# An antibody Fv against a DUF7344 protein

The target was a DUF7344 domain-containing protein from Natrialbaceae, and the sequence used may represent just one of its domains. The site spanned helices, short strands and loops, on a surface rich in acidic residues but also dotted with arginines and aromatic rings.

Target sequence: MTDDGDGRDGPDCSPSPDGDRQARIDELLAALADVRRRYVLYYLRNEHQASLTETARQVAAWDCDRSPSAVRDETLEGVEIELYHVHLPMLEEADVLEYDERSEQLVFRDPPSLVECCLDQCLDGDLEE

Starting Fv, heavy (HC) and light (LC) variable domains: VH: QVQLKQSDAELVKPGASVKISCKASGYTFTIYNIHWVKQKPEQGLDWIGYIEPMYGYTKYNEKFKDKVTLTADKSSSTASMHLNSLTSEDSAVYFCKRIYRPFQYWGQGTTLTVSS VL: DILMTQSHKFMSTSVGDRVSITCKASQDVRYFLAWYQQKPGRSPKVLIYSATKRTTGVPDRFTGSGSGTDFTLTISNVQSEDLTDYFCQQTLSYPRTFGVGTKLELK

Folding the sequences together gives this model.
Amino acid sequence: MTDDGDGRDGPDCSPSPDGDRQARIDELLAALADVRRRYVLYYLRNEHQASLTETARQVAAWDCDRSPSAVRDETLEGVEIELYHVHLPMLEEADVLEYDERSEQLVFRDPPSLVECCLDQCLDGDLEE
Amino acid sequence: QVQLKQSDAELVKPGASVKISCKASGYTFTIYNIHWVKQKPEQGLDWIGYIEPMYGYTKYNEKFKDKVTLTADKSSSTASMHLNSLTSEDSAVYFCKRIYRPFQYWGQGTTLTVSS
Amino acid sequence: DILMTQSHKFMSTSVGDRVSITCKASQDVRYFLAWYQQKPGRSPKVLIYSATKRTTGVPDRFTGSGSGTDFTLTISNVQSEDLTDYFCQQTLSYPRTFGVGTKLELK
Repeated sequence: MTDDGDGRDGPDCSPSPDGDRQARIDELLAALADVRRRYVLYYLRNEHQASLTETARQVAAWDCDRSPSAVRDETLEGVEIELYHVHLPMLEEADVLEYDERSEQLVFRDPPSLVECCLDQCLDGDLEE
Repeated sequence: QVQLKQSDAELVKPGASVKISCKASGYTFTIYNIHWVKQKPEQGLDWIGYIEPMYGYTKYNEKFKDKVTLTADKSSSTASMHLNSLTSEDSAVYFCKRIYRPFQYWGQGTTLTVSS
Repeated sequence: DILMTQSHKFMSTSVGDRVSITCKASQDVRYFLAWYQQKPGRSPKVLIYSATKRTTGVPDRFTGSGSGTDFTLTISNVQSEDLTDYFCQQTLSYPRTFGVGTKLELK
């Protein structure tokens, strides 16, 4: 009797060539699974390029539903820190933007159609009323 | 499908004010910035500023801040540029545009002529 | 403000030739540079962004090169429809600034 309770999961499988494509999809969807990351991408799609501070201000403005000019300095700083340490690394890893540290500029990279489609579908739920 | 339709050419006298409009269609007007550009014959292009229509936030080139006021009307999906105290130096073609990477969508241009 | 200089206001060429249009920035703009084409009576059209990247639909005879302060738009195998105006624009900082343009004419 083979021991059904010994904890083995079944046949050992090597990754297929399709695993790289599926891992890429998972990476892109993970990058989009946060509202502030989607806000960054909406803004950069709109402006192509913006400073980290300009981007953080717009993200904070959308998050608080108020004009960028009304965003308090404390809120702006908190969003900027979160973008720099949490969100930008994920977005750069997914190759949907580039952060140029010397100039402090974020640059939108031509994303795959999956990302464009998802952003278009999420937009109304994220930013319309 | 995205379209920016600008108002017709204007002929105005020095000292007057004018409004140039830019009506947007084919996309969600409120979340995309509308940029404005001035083009004088043989002098190239000047970036004037932009408006973010959702909240009415504006950014101006310092060169134009006392000349130009940008507004947006969400209900009509129309951005407008107001120019005051017109002089012959304001005679130019004015464009509105919207960026959607890698493309830019431009209005057709509005010719403003300031003549006595 | 970052000054963008196109030293040649006019350049003459023939159909089938190779021509290079230059643009200089008054300070380092890295790769934050765009090239525009404008035909008479029309609005400008972006050809190149990020110094070297063609927008969708732009023929591959248009090539952008350079970084920092010195940039070049090269048109290989010039076509008759290419005989029009070209502008550079820096996109690093506000205000965004343009060169005064180079008109490409038939020799």

Every structure and every change in binding described here was computed, not measured. Numbering runs sequentially along each chain instead of following an antibody scheme. Binder residues carry HC or LC, and residues without a prefix belong to the target. A script chose the replacements, making each variant from the best design so far, which at first was the starting Fv.

## CDR-H2 and the Trp62 to Pro68 segment

In simulations of the complex, the HC Tyr55Leu variant bound far less favorably than the starting design. The tyrosine had lain against Trp62 and the loop from Asp65 to Pro68, with a hydrogen bond to Asp65. With leucine, no reliable pose emerged. A broad, flat ring probably covered this stretch in a way that a shorter, branched side chain could not.

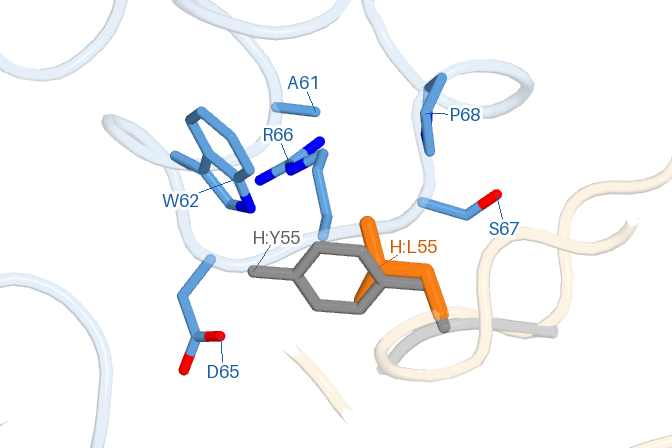
HC Tyr55Leu laid onto the earlier design's pose near target Trp62 and Asp65 to Pro68, with the old side chain gray, the new one orange and target residues blue. Each close-up shows one of several predicted models, with close polar atoms joined by dashes; the discussion ignores those that don't recur across predictions.

## The Asn46 to Gln49 region and the Asp100 to Val107 patch

The HC Asn33Tyr + LC Asp28Ser + LC Arg30Lys variant showed greatly reduced predicted binding. HC Asn33, in CDR-H1, had hydrogen-bonded to Glu47 and, through its backbone, to Asn46. In CDR-L1, LC Asp28 had formed a salt bridge with Arg102, and LC Arg30 one with Asp100. The variant could not be placed with confidence. Crowding by the tyrosine or weaker charge pairing could have been responsible, but no replacement was tested alone.

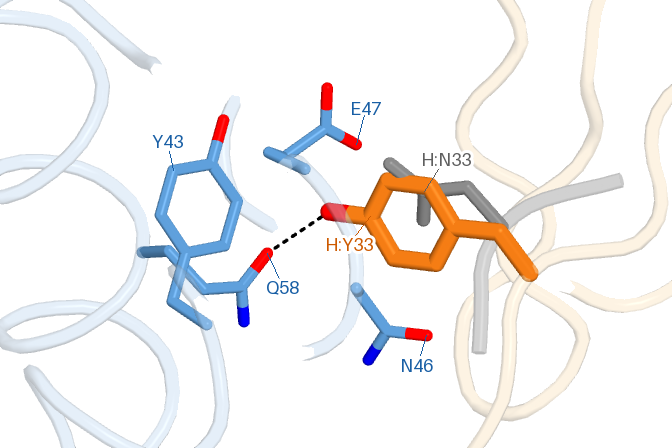
HC Asn33Tyr beside target Tyr43, Asn46, Glu47 and Gln58.

The binder bearing HC Ile99Arg + LC Phe32Tyr + LC Thr91Gly was predicted to stick much worse than the best design so far. HC Ile99, in CDR-H3, had rested on Asn46. LC Phe32 had covered Gln49, Asp100, Gln105 and Val107, while LC Thr91, in CDR-L3, had hydrogen-bonded to Gln49 through both backbone and side chain. The pose was again uncertain. Glycine removes a hydroxyl and can loosen a loop, and arginine brings bulk and charge, but these effects could not be separated.

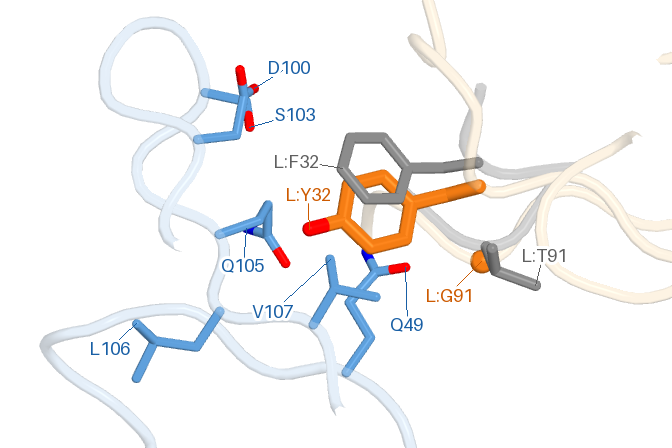
LC Phe32Tyr and LC Thr91Gly laid onto the earlier design's pose near target Gln49, Asp100, Gln105 and Val107.

## CDR-H1, CDR-H2 and the target's C-terminal end

In the modelled complex, HC Met54Phe bound about as favorably as the best design so far. The CDR-H2 methionine had only grazed Trp62 and Leu127, whereas phenylalanine settled against both and reached Glu129. Neighboring HC Tyr55 added hydrogen bonds to the backbones of Ala61 and Arg66. These extra contacts brought no clear benefit, and methionine was kept.

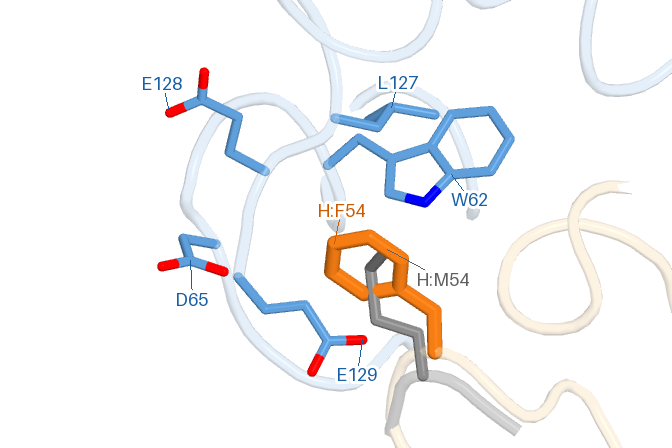
HC Met54Phe near target Trp62, Asp65, Leu127 and Glu129.

The HC Tyr32Trp variant showed improved predicted binding and became the best design so far. Both rings lay against Asn46, so the contacts of this CDR-H1 position did not explain the gain. Elsewhere, HC Arg101 gained contact with Arg45 and a salt bridge to Glu116, which suggested that the effect may have been indirect.

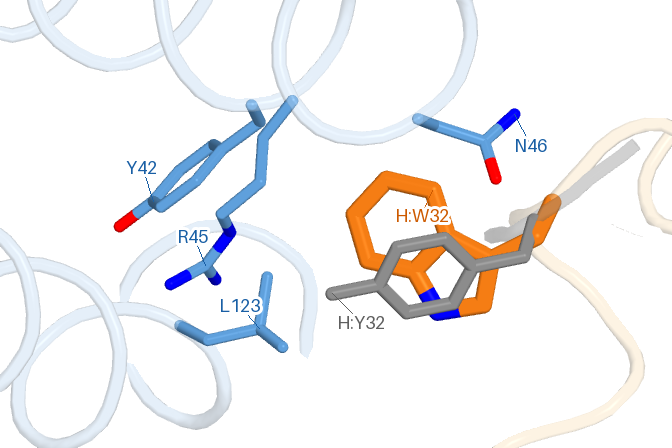
HC Tyr32Trp near target Tyr42, Arg45, Asn46 and Leu123.

The binder bearing HC Thr28Arg + HC Met54Lys + HC Tyr55Phe was expected to stick better than the best design so far, and all three replacements were carried forward. HC Thr28, in CDR-H1, had made no lasting contact. Arginine there formed salt bridges with Asp124 and Glu129, hydrogen-bonded to the Leu127 backbone and lay against Leu123. HC Lys54 paired with Asp65, while HC Phe55 stayed on the Asp65 to Pro68 loop but lost the Asp65 hydrogen bond and the Trp62 contact. Farther off, HC Tyr50 gained a hydrogen bond to Glu54, and LC Arg96 one to the Gln49 backbone. Long, positive side chains plausibly suited this acidic edge, although the credit belonged to the set as a whole.

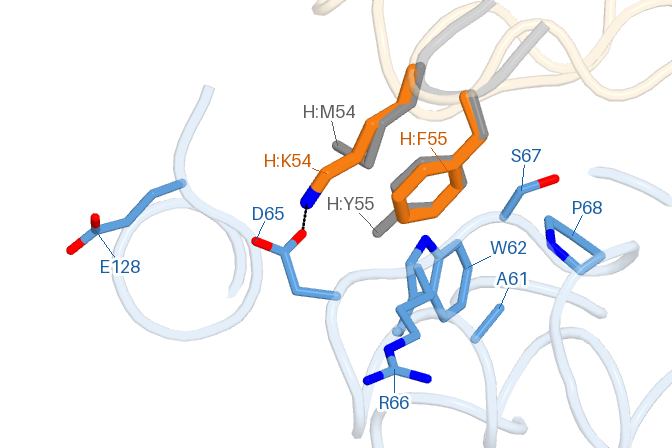
HC Tyr55Phe and HC Met54Lys near target Trp62, Asp65, Arg66, Ser67 and Pro68.

In simulations, the reversal HC Trp32Tyr bound about as favorably as the best design so far. Tryptophan had by now touched Tyr42 as well as Asn46, and tyrosine kept only Asn46. Meanwhile HC Arg28 gained packing against Leu127, and the HC Ile31 backbone hydrogen-bonded to Asn46, perhaps making up the difference. Tryptophan was retained, though its earlier advantage did not show in this background.

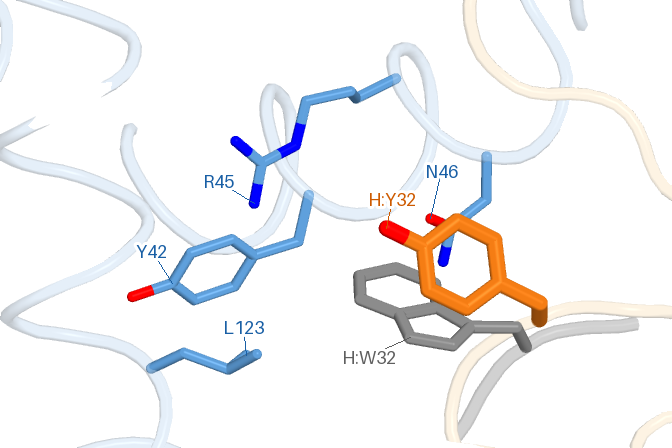
HC Trp32Tyr near target Tyr42, Arg45, Asn46 and Leu123.

## The Pro68 loop and the Arg45 helix

The HC Tyr57Asp + HC Ile99Ser + LC Arg30Ser variant showed sharply reduced predicted binding. HC Tyr57, in CDR-H2, had lain over Pro68 and Ser69, and aspartate still touched Pro68 while hydrogen-bonding to Ser69. HC Ser99 kept the isoleucine's contact with Glu47 but not with Asn46. LC Ser30 hardly reached Asp100, giving up the salt bridge. HC Phe55 also left Pro68, and HC Tyr50 lost its bond to Glu54. The new hydrogen bonds probably could not offset smaller side chains and a more negative binder facing an acidic target, but each replacement's share was unknown.

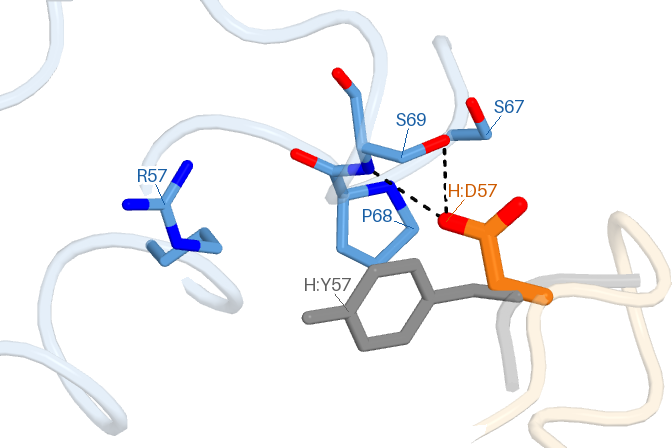
HC Tyr57Asp near target Arg57, Ser67, Pro68 and Ser69.

The binder bearing HC Tyr100Phe was predicted to stick worse than the best design so far. This CDR-H3 ring remained against Arg45 but could no longer hydrogen-bond to it. Next door, HC Arg101 lost its salt bridge with Glu116 and gained a hydrogen bond to His48. The hydroxyl seemed useful in this design, where it was engaged with the target and may have helped position the loop.

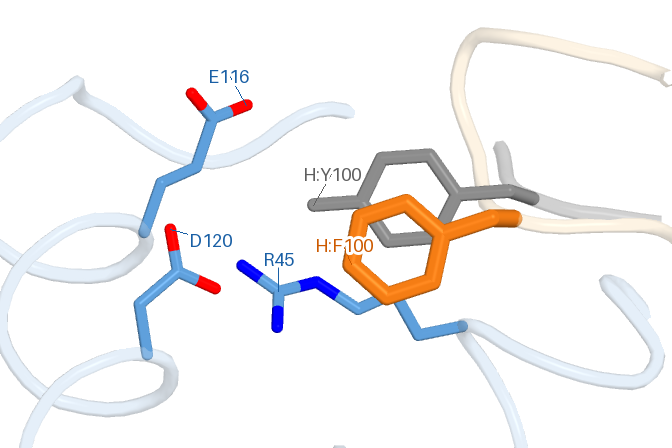
HC Tyr100Phe near target Arg45, Glu116 and Asp120.

## Around Gln58 and Asn46

In the computed complex, HC Glu52Gln bound more favorably than the best design so far and took its place. The CDR-H2 glutamate had made only glancing contact with Gln58, while glutamine hydrogen-bonded to it. HC Trp32 also reached Trp62, HC Arg98 hydrogen-bonded to Asn46 and HC Tyr100 leaned on Asn46, although HC Ile31 left Leu123 and HC Phe55 left Pro68. The amide probably helped by offering a hydrogen-bond donor and removing a negative charge at almost the same size.

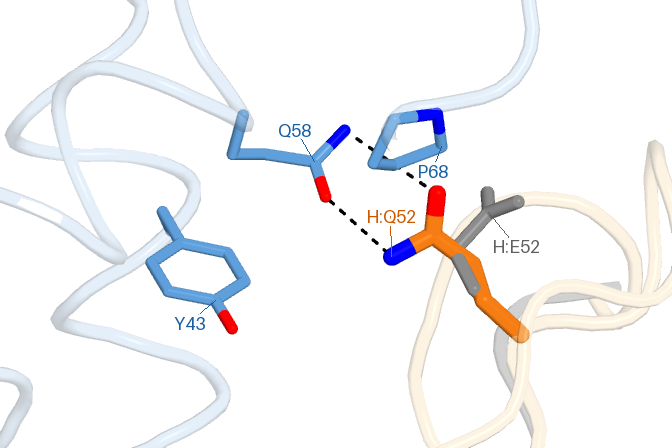
HC Glu52Gln near target Tyr43, Gln58 and Pro68.

Made in this new background, the HC Trp32Tyr variant showed essentially unchanged predicted binding. Tryptophan had spanned Tyr42, Asn46, Trp62 and Leu123, whereas tyrosine touched only Asn46, and HC Arg98 and HC Tyr100 lost their Asn46 contacts. However, HC Ile31 returned to Leu123, and HC Phe55 to Trp62 and Pro68. Neighbors apparently covered for the smaller ring. Tryptophan stayed.

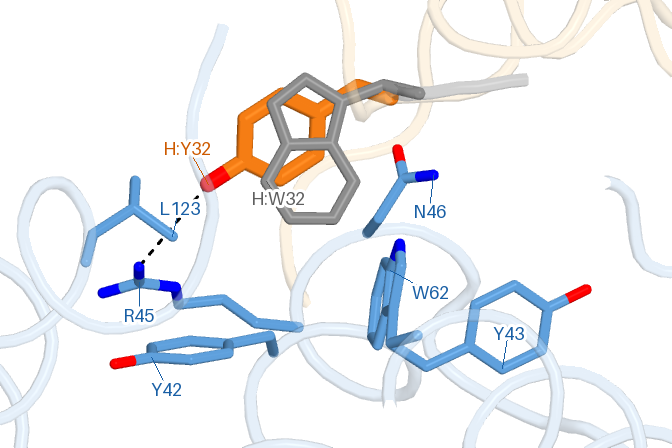
HC Trp32Tyr near target Tyr42, Asn46, Trp62 and Leu123.

## Aromatic side chains across both chains

The binder bearing HC Tyr100Leu + LC Tyr31Ile + LC Tyr94Phe was expected to stick about as well as the best design so far, and was not adopted. HC Leu100 kept the contact with Arg45 but not Asn46. LC Ile31 lost the tyrosine's hydrogen bond to Glu98, and LC Phe94 had no stable partner where tyrosine had brushed Glu47 and Glu54. LC Arg96 also lost its bond to Gln49. HC Tyr100 had no longer been hydrogen-bonding to Arg45 in the parent design, which may be why replacing it was tolerated here.

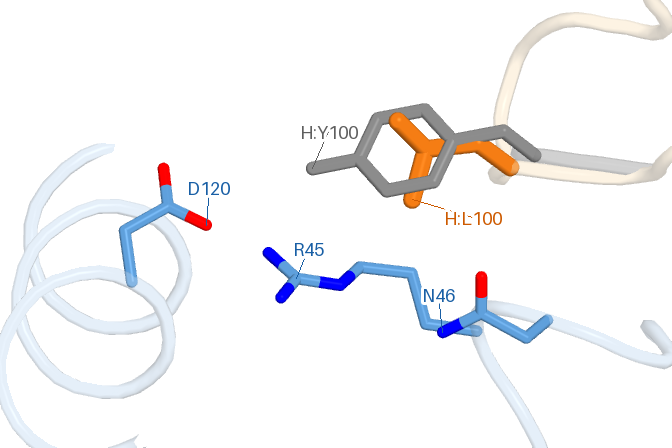
HC Tyr100Leu near target Arg45, Asn46 and Asp120.

In simulations, HC Phe55Tyr bound about as favorably as the best design so far, so phenylalanine remained. Both rings covered Asp65, Arg66 and Ser67, and tyrosine restored the contacts with Trp62 and Pro68 and the hydrogen bond to Asp65. Given the earlier leucine result, the ring appeared to matter much more than its hydroxyl.

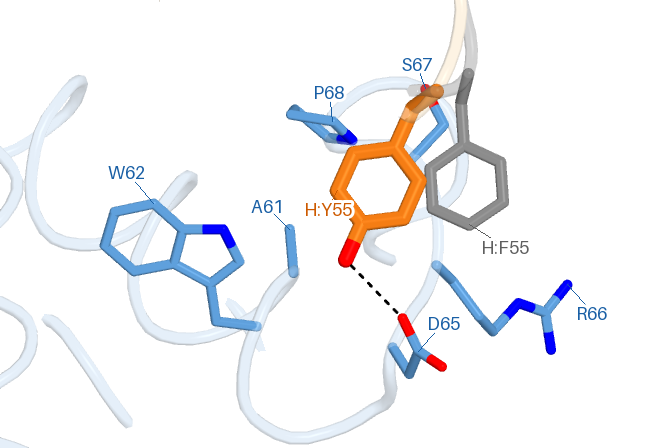
HC Phe55Tyr near target Trp62 and Asp65 to Pro68.

## CDR-L3 and its neighbors

The LC Leu92Tyr variant showed little change in predicted binding and was not kept. Leucine had only skimmed Gln49, Ser103 and Gln105. Tyrosine rested on Ser103, and HC Tyr100 regained its hydrogen bond to Arg45. The position seemed peripheral, with room for a ring but little reward for one.

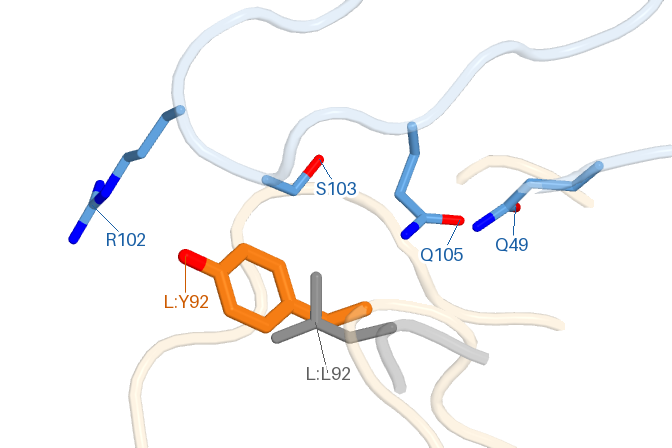
LC Leu92Tyr near target Gln49, Arg102, Ser103 and Gln105.

The binder bearing LC Tyr94Asn was predicted to stick about as well as the best design so far, which stayed in place. Asparagine lost the tyrosine's faint contacts with Glu47 and Glu54. Salt bridges formed from HC Lys59 to Glu54 and from LC Lys53 to Glu98, while the one from LC Asp28 to Arg102 disappeared. As the phenylalanine variant had also suggested, this side chain probably contributed little.

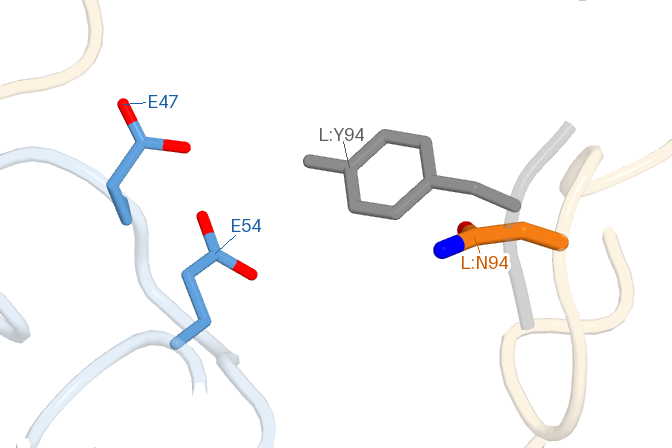
LC Tyr94Asn near target Glu47 and Glu54.

## CDR-H2 and CDR-L1

In the modelled complex, HC Phe55Leu + LC Arg30Val + LC Phe32Leu bound far less favorably than the best design so far, and no dependable pose was found. The variant removed the ring on the Asp65 loop, the salt bridge to Asp100, and the ring over Gln49, Asp100 and Gln105. Leucine at HC 55 had already been costly on its own, so the two LC replacements could not be judged separately.

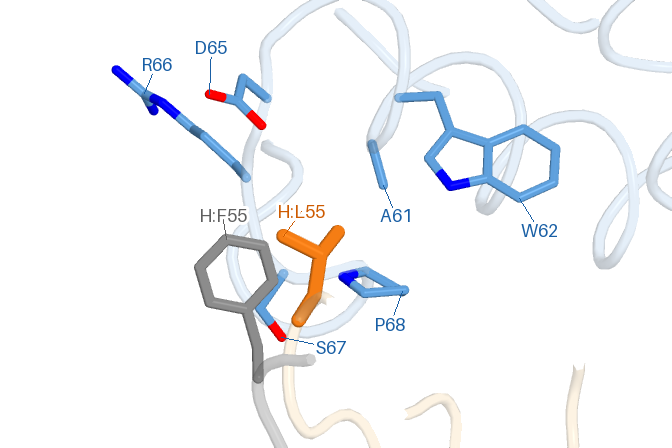
HC Phe55Leu near target Trp62 and Asp65 to Pro68.

## What the target wanted from a binder

The best design overall carried HC Thr28Arg + HC Tyr32Trp + HC Glu52Gln + HC Met54Lys + HC Tyr55Phe, with the LC unchanged. Its predicted binding was far better than that of the start, and its interface was modelled with confidence.

Final sequence: VH: QVQLKQSDAELVKPGASVKISCKASGYRFTIWNIHWVKQKPEQGLDWIGYIQPKFGYTKYNEKFKDKVTLTADKSSSTASMHLNSLTSEDSAVYFCKRIYRPFQYWGQGTTLTVSS VL: DILMTQSHKFMSTSVGDRVSITCKASQDVRYFLAWYQQKPGRSPKVLIYSATKRTTGVPDRFTGSGSGTDFTLTISNVQSEDLTDYFCQQTLSYPRTFGVGTKLELK

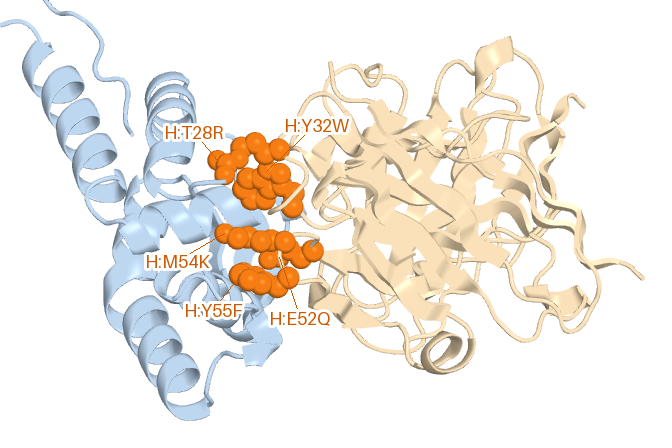
The whole final complex, with the target pale blue, the binder pale orange and side chains that differ from the start as orange spheres.

The predictions favored an aromatic ring at HC 55 on the Asp65 loop, either tyrosine or phenylalanine, and a neutral amide over an acid at HC 52 facing Gln58. They also favored, as part of one combined change, positive side chains at HC 28 toward Asp124 and Glu129 and at HC 54 toward Asp65. At HC 32, tryptophan helped at first, but tyrosine later served equally well. At HC 100, tyrosine was preferred to phenylalanine while it hydrogen-bonded to Arg45.

The center of the modelled interface rested on HC Asn33 and HC His35 bonding to Glu47, HC Ile99 against Asn46 and Glu47, and HC Arg101 reaching Arg45, His48 and Asp110. HC Tyr57 covered Pro68, LC Phe32 and LC Thr91 held Gln49, and LC Asp28 and LC Arg30 paired with Arg102 and Asp100. These were changed only in groups or not at all, so their individual importance remained an inference. LC 92 and LC 94 tolerated the replacements tried. The predictions argued against leucine at HC 55, and against combinations that disturbed the central contacts while stripping away rings, hydrogen bonds or charge pairs.